# Designing a nanobody against aminoacyl-tRNA hydrolase

Target, aminoacyl-tRNA hydrolase: MKTRMYCVVNQYIAGIHAGIQSAHAMTEVFLDYPQRRNKASNLLWDWADSDKTMIVLNGGYQSNLQDLCSKLSILSGTYPWAFFCEEHDALNGAMTAVAVVLPEYMYNPQYMEVTDLVYRPGQLVGPQIANQYRDELGNVIHNYTQTEKDLITMIKSFRLKGE

Starting nanobody, numbered sequentially along the chain: QVQLVESGGGSVQAGGSLRLSCAASGRTVSSLTMAWFRQAPGKERENVAVIWSSIDLTYYAESVKGRFTISRDNAKNTVYLQMNSLKPEDTAVYYCAAVERGSLASPFPENWDYWGQGTQVTVSS

Structure prediction before any mutation:
């Protein structure tokens, strides 16, 4: 299954520094998952042995990055993740980047058919992530939790760094 | 060399409250990422809460969110776990853990360097 590392960078980090801070966050992921021993570490090392694809996103403010960390910490047994903060005398110790390795069903989800949507008065109804991700043969590959759906939605709300 | 000593455990009725303390020595708690873990009989040790040294962020396991609060008192070099609205399911040995790396702490017990000896919490119905 294809994998990507998403590096979500603070909006005040510009140019080459976005790549540098992404590399710092990636280093922290490997320090926390140093060997294959569980689902999350296996996913990290599968990424490292194969795709190595990195996507660098503009994460906005530090509060957005902290919100992302809150979601990732709930899922840290499944998806390997880390964050990086500069030292206090560099950028006042601000969080500069968050990194996470995701499988394809977490960055390229399937959406509900229009006939499956439920309309509610006073509620905005946009595209809804399907409860299950299926392969080409219709086999269920993954059943989403609400936290996973919230994470997907949050990551997709970020734009590519430099755009 | 970091040493951690838990206190504040005990028995309480469901709906009650307890505050656990983790006193650190050898390093300041402001330089440590610290966590509470718990282990119920016959279950694996699980992460309950984390407080990071490098950022103003806390994490809570879903089963305790809204009921437990982790906090740090730098003057006393101590980390607390305030446990409110206790349930029988919260019965466990609670462990304080620490790591010197300030930017991340994994939820897995094996990635934490320093551990206390644990304090028993028993919640009766």

All structures and effects here come from comparing computed models, not from measurements.

## Design 1

Problem: The binder's Arg101, in CDR3, forms salt bridges with target Glu28 and Asp32 and rests against Leu31. Its Ser103 hydrogen-bonds to Glu28 and packs against Glu28 and Phe83. What do R101K and S103H do together?

Solution: Predicted affinity decreases, and the binder cannot be placed reliably. Lysine may keep the charge without matching arginine's bridging geometry, or histidine may crowd the site.

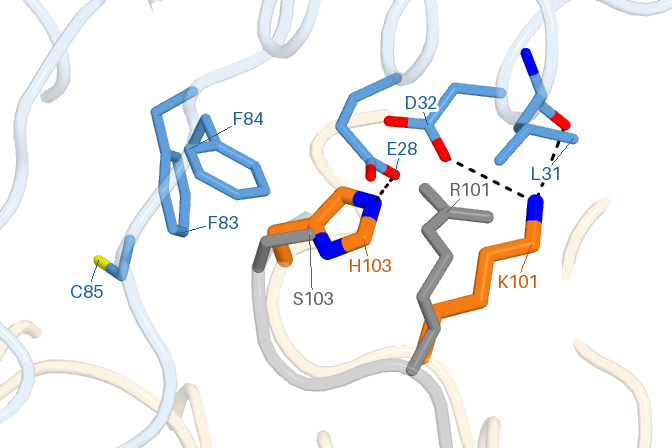
R101K and S103H near target Glu28, Asp32 and Phe83, with old side chains gray, new ones orange and target residues blue. The close-ups each come from a single predicted structure, whose polar contacts are dashed; the description keeps to bonds found in a majority of the models.

## Design 2

Problem: The parent is still the starting sequence. Its Leu57, in CDR2, grazes target Cys69 and Ser70. How does L57Y fare?

Solution: Predicted affinity decreases, leaving the binding arrangement uncertain. An aromatic ring may be too bulky beside this target helix.

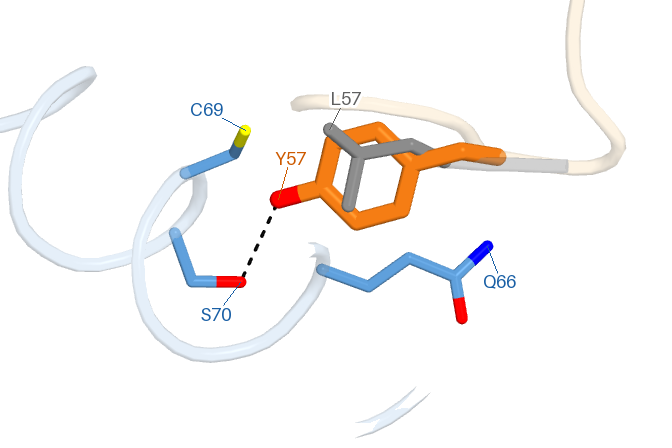
L57Y near target Gln66, Cys69 and Ser70.

## Design 3

Problem: L57F changes the same leucine, while G102D replaces a CDR3 glycine that brushes target Phe83. What follows?

Solution: No dependable complex emerges, and predicted affinity decreases. Ring bulk could again be responsible, as could adding an acid near an acidic target surface.

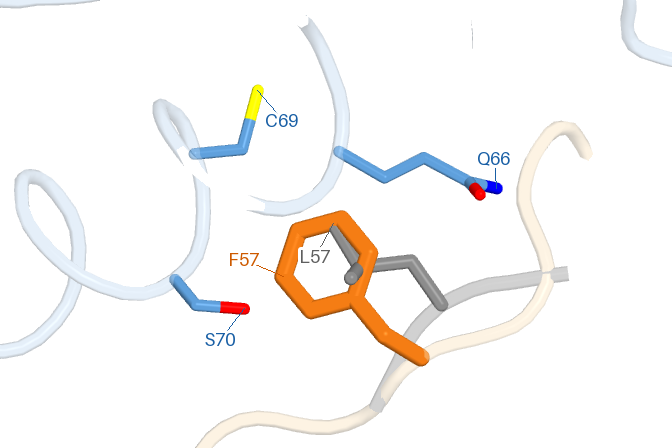
L57F near target Gln66, Cys69 and Ser70.

## Design 4

Problem: The binder's Glu110, in CDR3, packs against target Arg37 and forms a salt bridge with it. What is the effect of E110W?

Solution: Predicted affinity is essentially unchanged, so the parent stays. Tryptophan still lies against Arg37, while binder Ser103 loses its packing on Glu28. The salt bridge seems dispensable, or the ring compensates for it.

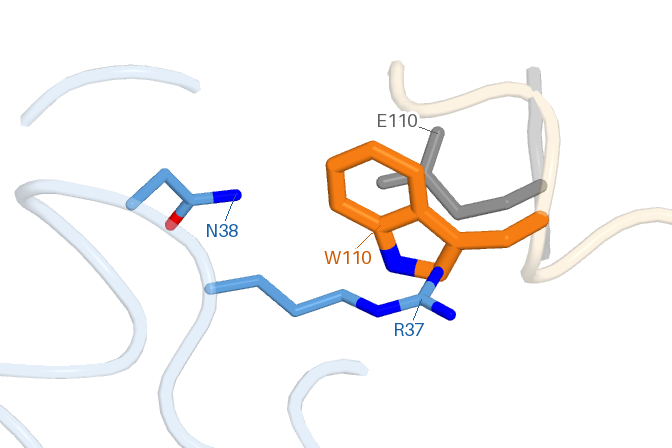
E110W beside target Arg37 and Asn38.

## Design 5

Problem: In CDR3, Leu104 packs against target Asp32, and Ala105 just reaches it. What happens with L104V and A105S?

Solution: Predicted affinity increases, making this the new parent. Val104 only skims Asp32, but Ser105 hydrogen-bonds to it through both backbone and side chain. The serine also packs against target Trp81 and bonds to its backbone. These bonds plausibly explain the gain, though neither substitution is tested alone.

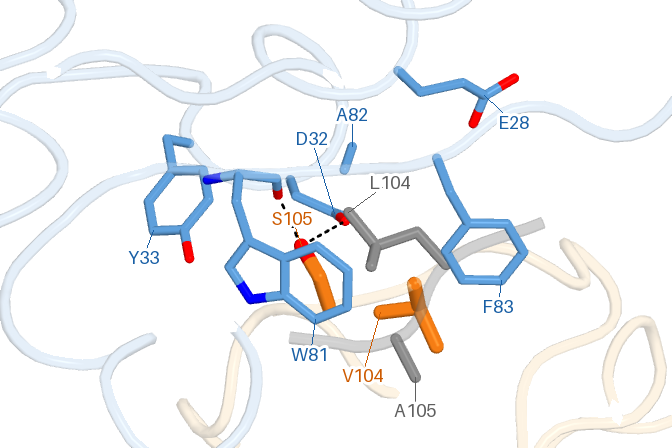
L104V and A105S near target Asp32, Tyr33 and Trp81.

## Design 6

Problem: The parent's Val104 makes only glancing contact with target Asp32. What does V104I change?

Solution: Predicted affinity holds steady, and valine stays. Isoleucine's contact is just as faint, so its extra carbon apparently finds little to touch.

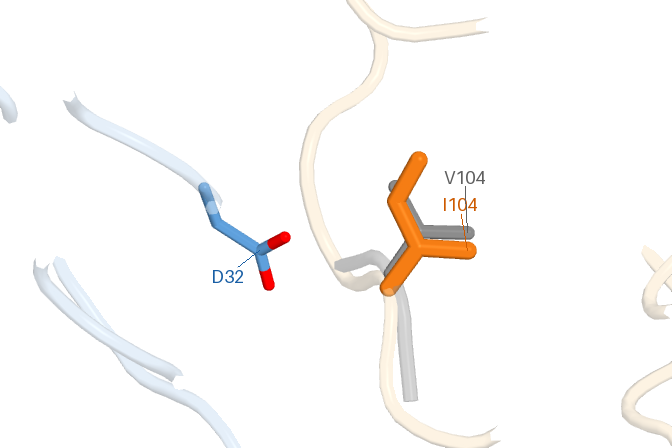
V104I beside target Asp32.

## Design 7

Problem: Binder Val104 and Glu110 now lightly touch target Asp32 and Arg37, respectively. How do V104N and E110R perform?

Solution: The pair decreases predicted affinity. Asn104 remains marginal, while Arg110 presses against Arg37, suggesting repulsion between like charges. Elsewhere, binder Ser103 gains a hydrogen bond to the Phe83 backbone, but Leu57 loses its packing on Cys69 and Ser70.

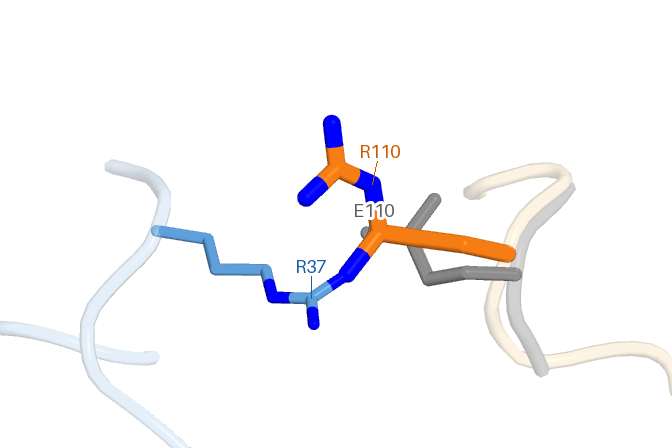
E110R beside target Arg37.

## Design 8

Problem: The parent's Leu57 packs against target Cys69 and Ser70. Its Asn111, in CDR3, rests on Asp32 and hydrogen-bonds to that residue's backbone. What comes of L57S with N111H?

Solution: Predicted affinity decreases. Ser57 only brushes Ser70, while His111 bonds to the Leu31 backbone instead and packs against Leu31 and Asp32. Losing leucine's nonpolar contact may outweigh gains at binder Ser103 and Phe108, but histidine could also contribute.

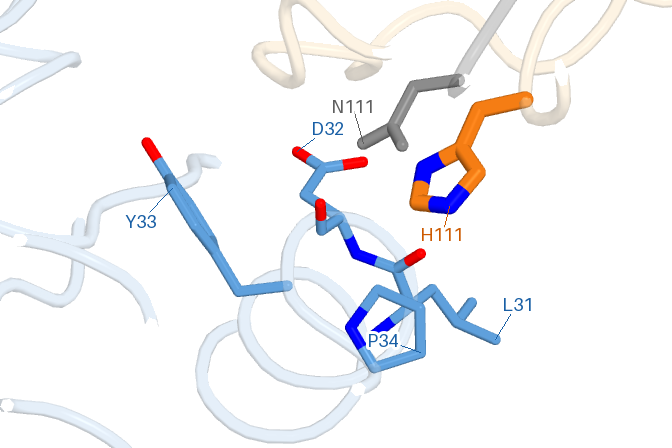
N111H near target Leu31, Asp32, Tyr33 and Pro34.

## Design 9

Problem: Binder Arg101 still pairs with target Glu28 and Asp32 and lies against Leu31. What does R101I do?

Solution: Predicted affinity decreases sharply, and the model finds no reliable placement. Isoleucine might suit Leu31 but cannot form salt bridges, suggesting that these anchor the interface.

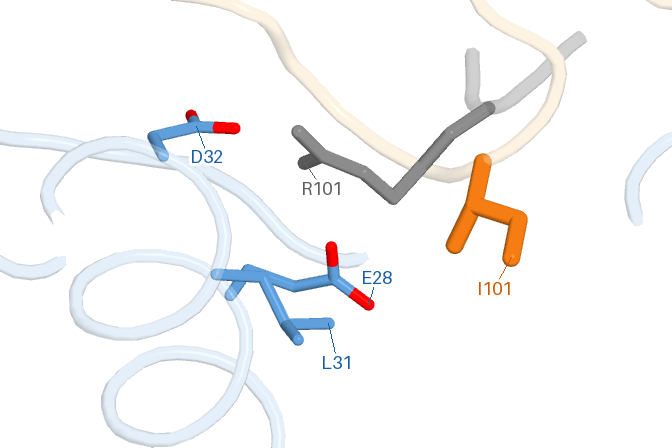
R101I near target Glu28, Leu31 and Asp32.

## Design 10

Problem: I55V shortens a CDR2 residue that packs against target Phe83 and Met95, and R101G removes the salt-bridging side chain. What is the result?

Solution: Predicted affinity decreases, and the binder's position is uncertain. Losing the arginine could suffice to explain this, so valine's own effect is unknown.

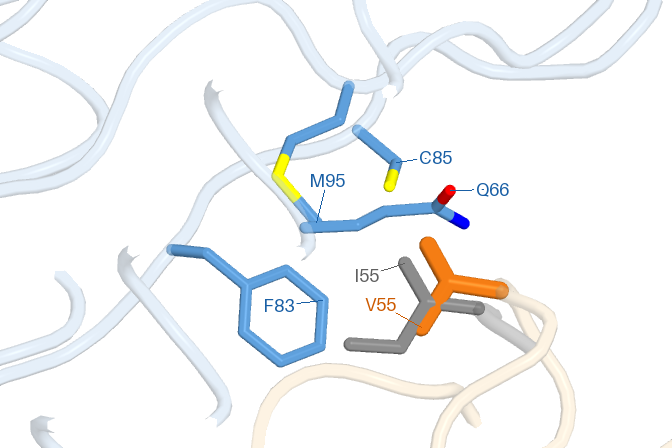
I55V near target Gln66, Phe83, Cys85 and Met95.

## Design 11

Problem: The binder's Tyr59, in CDR2, lies against target Ser73. How does Y59T compare?

Solution: Predicted affinity is about the same, and tyrosine is retained. Threonine also packs against Ser73, and binder Phe108 picks up contact with Arg37. A ring appears unnecessary here.

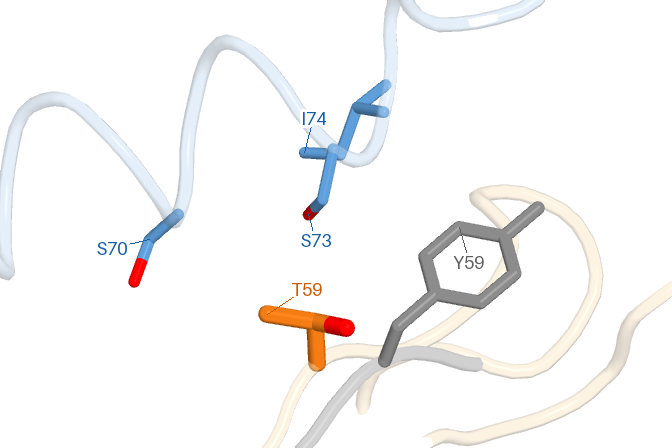
Y59T near target Ser70, Ser73 and Ile74.

## Design 12

Problem: Binder Gly102 grazes target Phe83, and Val104 grazes Asp32. What do G102R and V104M bring?

Solution: Together they increase predicted affinity, and both carry forward. Arg102 just reaches target Glu86 and Glu87, and Met104 packs against Asp32. Binder Ser105 gains a backbone hydrogen bond to Tyr33, and Pro107 and Phe108 settle against Gly77, while Ser106 and Asn111 lose interactions with Asp32. Complementary charge, methionine's reach or both may help.

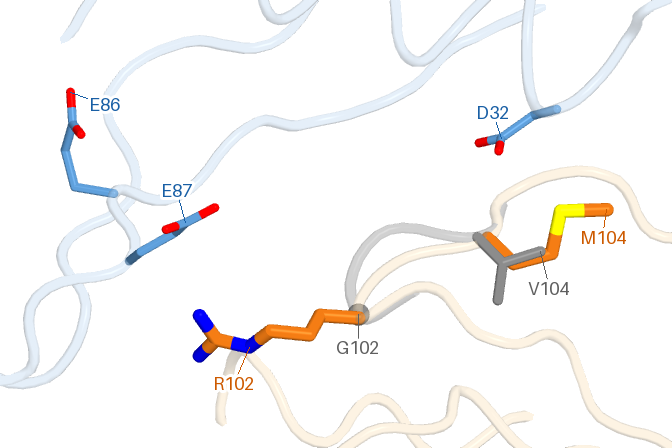
G102R and V104M near target Asp32, Glu86 and Glu87.

## Design 13

Problem: The parent's Pro107, in CDR3, nestles against target Ser76 and Gly77. What follows from P107N?

Solution: A decrease in predicted affinity follows. Asparagine hardly reaches Ser76. Binder residues 106, 108 and 110 gain contacts, but residues 103 to 105 lose some. Proline's rigid ring probably both fits this surface and shapes the loop.

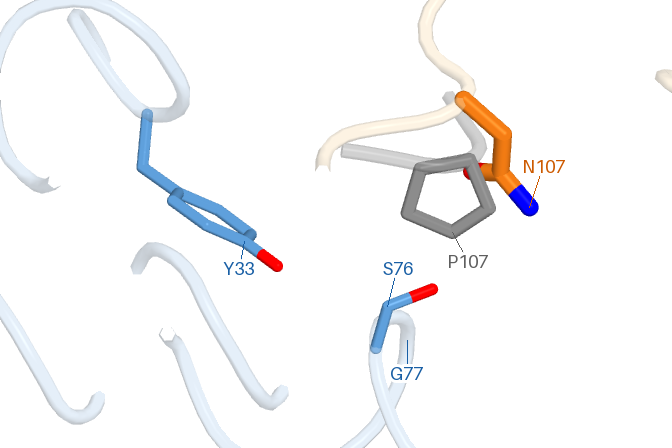
P107N near target Tyr33, Ser76 and Gly77.

## Design 14

Problem: Binder Ser105 hydrogen-bonds to target Asp32, Tyr33 and the Trp81 backbone, and packs against Trp81. What does S105G do?

Solution: Predicted affinity decreases. Glycine keeps only the backbone bond to Asp32. Binder Ser106 gains bonds to Asp32, but Ser103 loses its bond to Glu28, and Pro107 slips off Ser76 and Gly77. The serine side chain likely helps pin the loop.

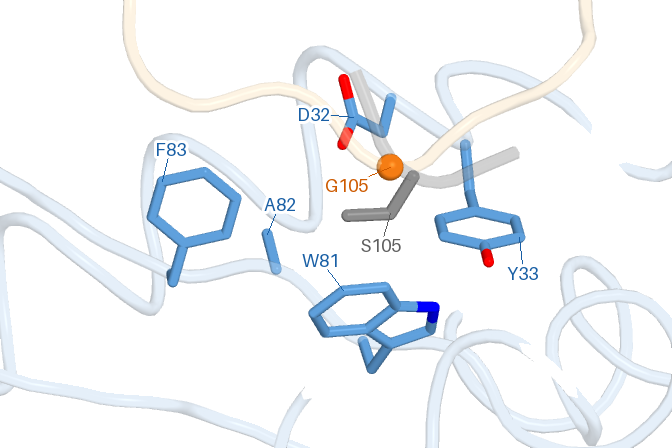
S105G near target Asp32, Tyr33 and Trp81.

## Design 15

Problem: The binder's Ser53, in CDR2, has no consistent contact with the target. What is the effect of S53T?

Solution: Predicted affinity increases greatly, and the substitution is kept. Threonine makes no consistent contact either, but binder Trp52 now packs against Ser73, and the Ile55 backbone hydrogen-bonds to Gln66. Ser103 and Ser105 lose bonds to Glu28 and Tyr33, respectively. The branched side chain may steady CDR2, though contacts alone do not explain so large a gain.

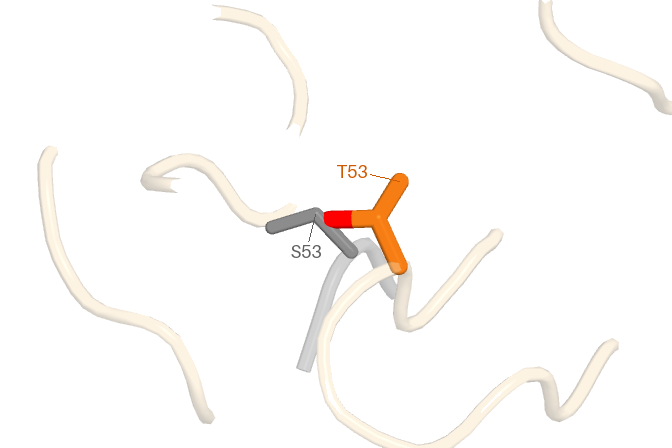
S53T, with no target residue close enough to be drawn.

## What this target wants

Design 15 is the best overall, carrying S53T, G102R, L104M and A105S. Its modelled interface is confident, and its predicted affinity is far above that of the starting nanobody.

Final sequence: QVQLVESGGGSVQAGGSLRLSCAASGRTVSSLTMAWFRQAPGKERENVAVIWTSIDLTYYAESVKGRFTISRDNAKNTVYLQMNSLKPEDTAVYYCAAVERRSMSSPFPENWDYWGQGTQVTVSS

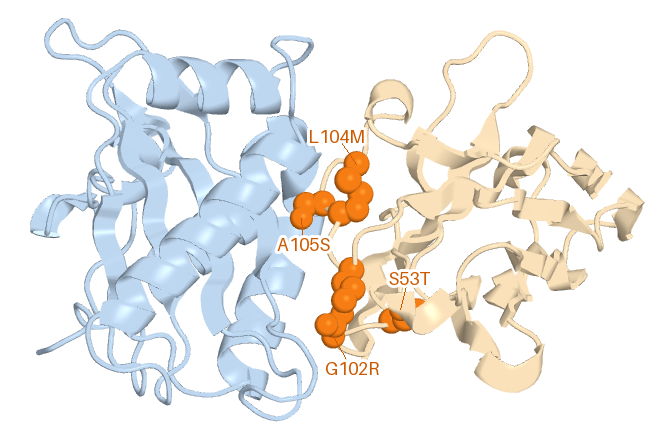
The final complex, with the target pale blue, the binder pale orange and side chains that differ from the start as orange spheres.

In CDR3, the predictions favor arginine at 101 to bridge target Glu28 and Asp32, serine at 105 to link Asp32 and Trp81, and proline at 107 against Ser76 and Gly77. Arg102, which ultimately bonds to the Glu86 backbone, and Met104 are favored as a pair.

In CDR2, they favor threonine at 53, apparently as indirect support. Binder Trp52 and Ile55 supply nonpolar packing on target Phe83, though neither is varied alone. Leucine at 57 fares better than the designs with a ring or serine there.

Binder positions 59 and 110 tolerate some change. The predictions argue against replacing Arg101, removing Ser105's side chain or Pro107's ring and, more tentatively, placing a positive charge beside target Arg37.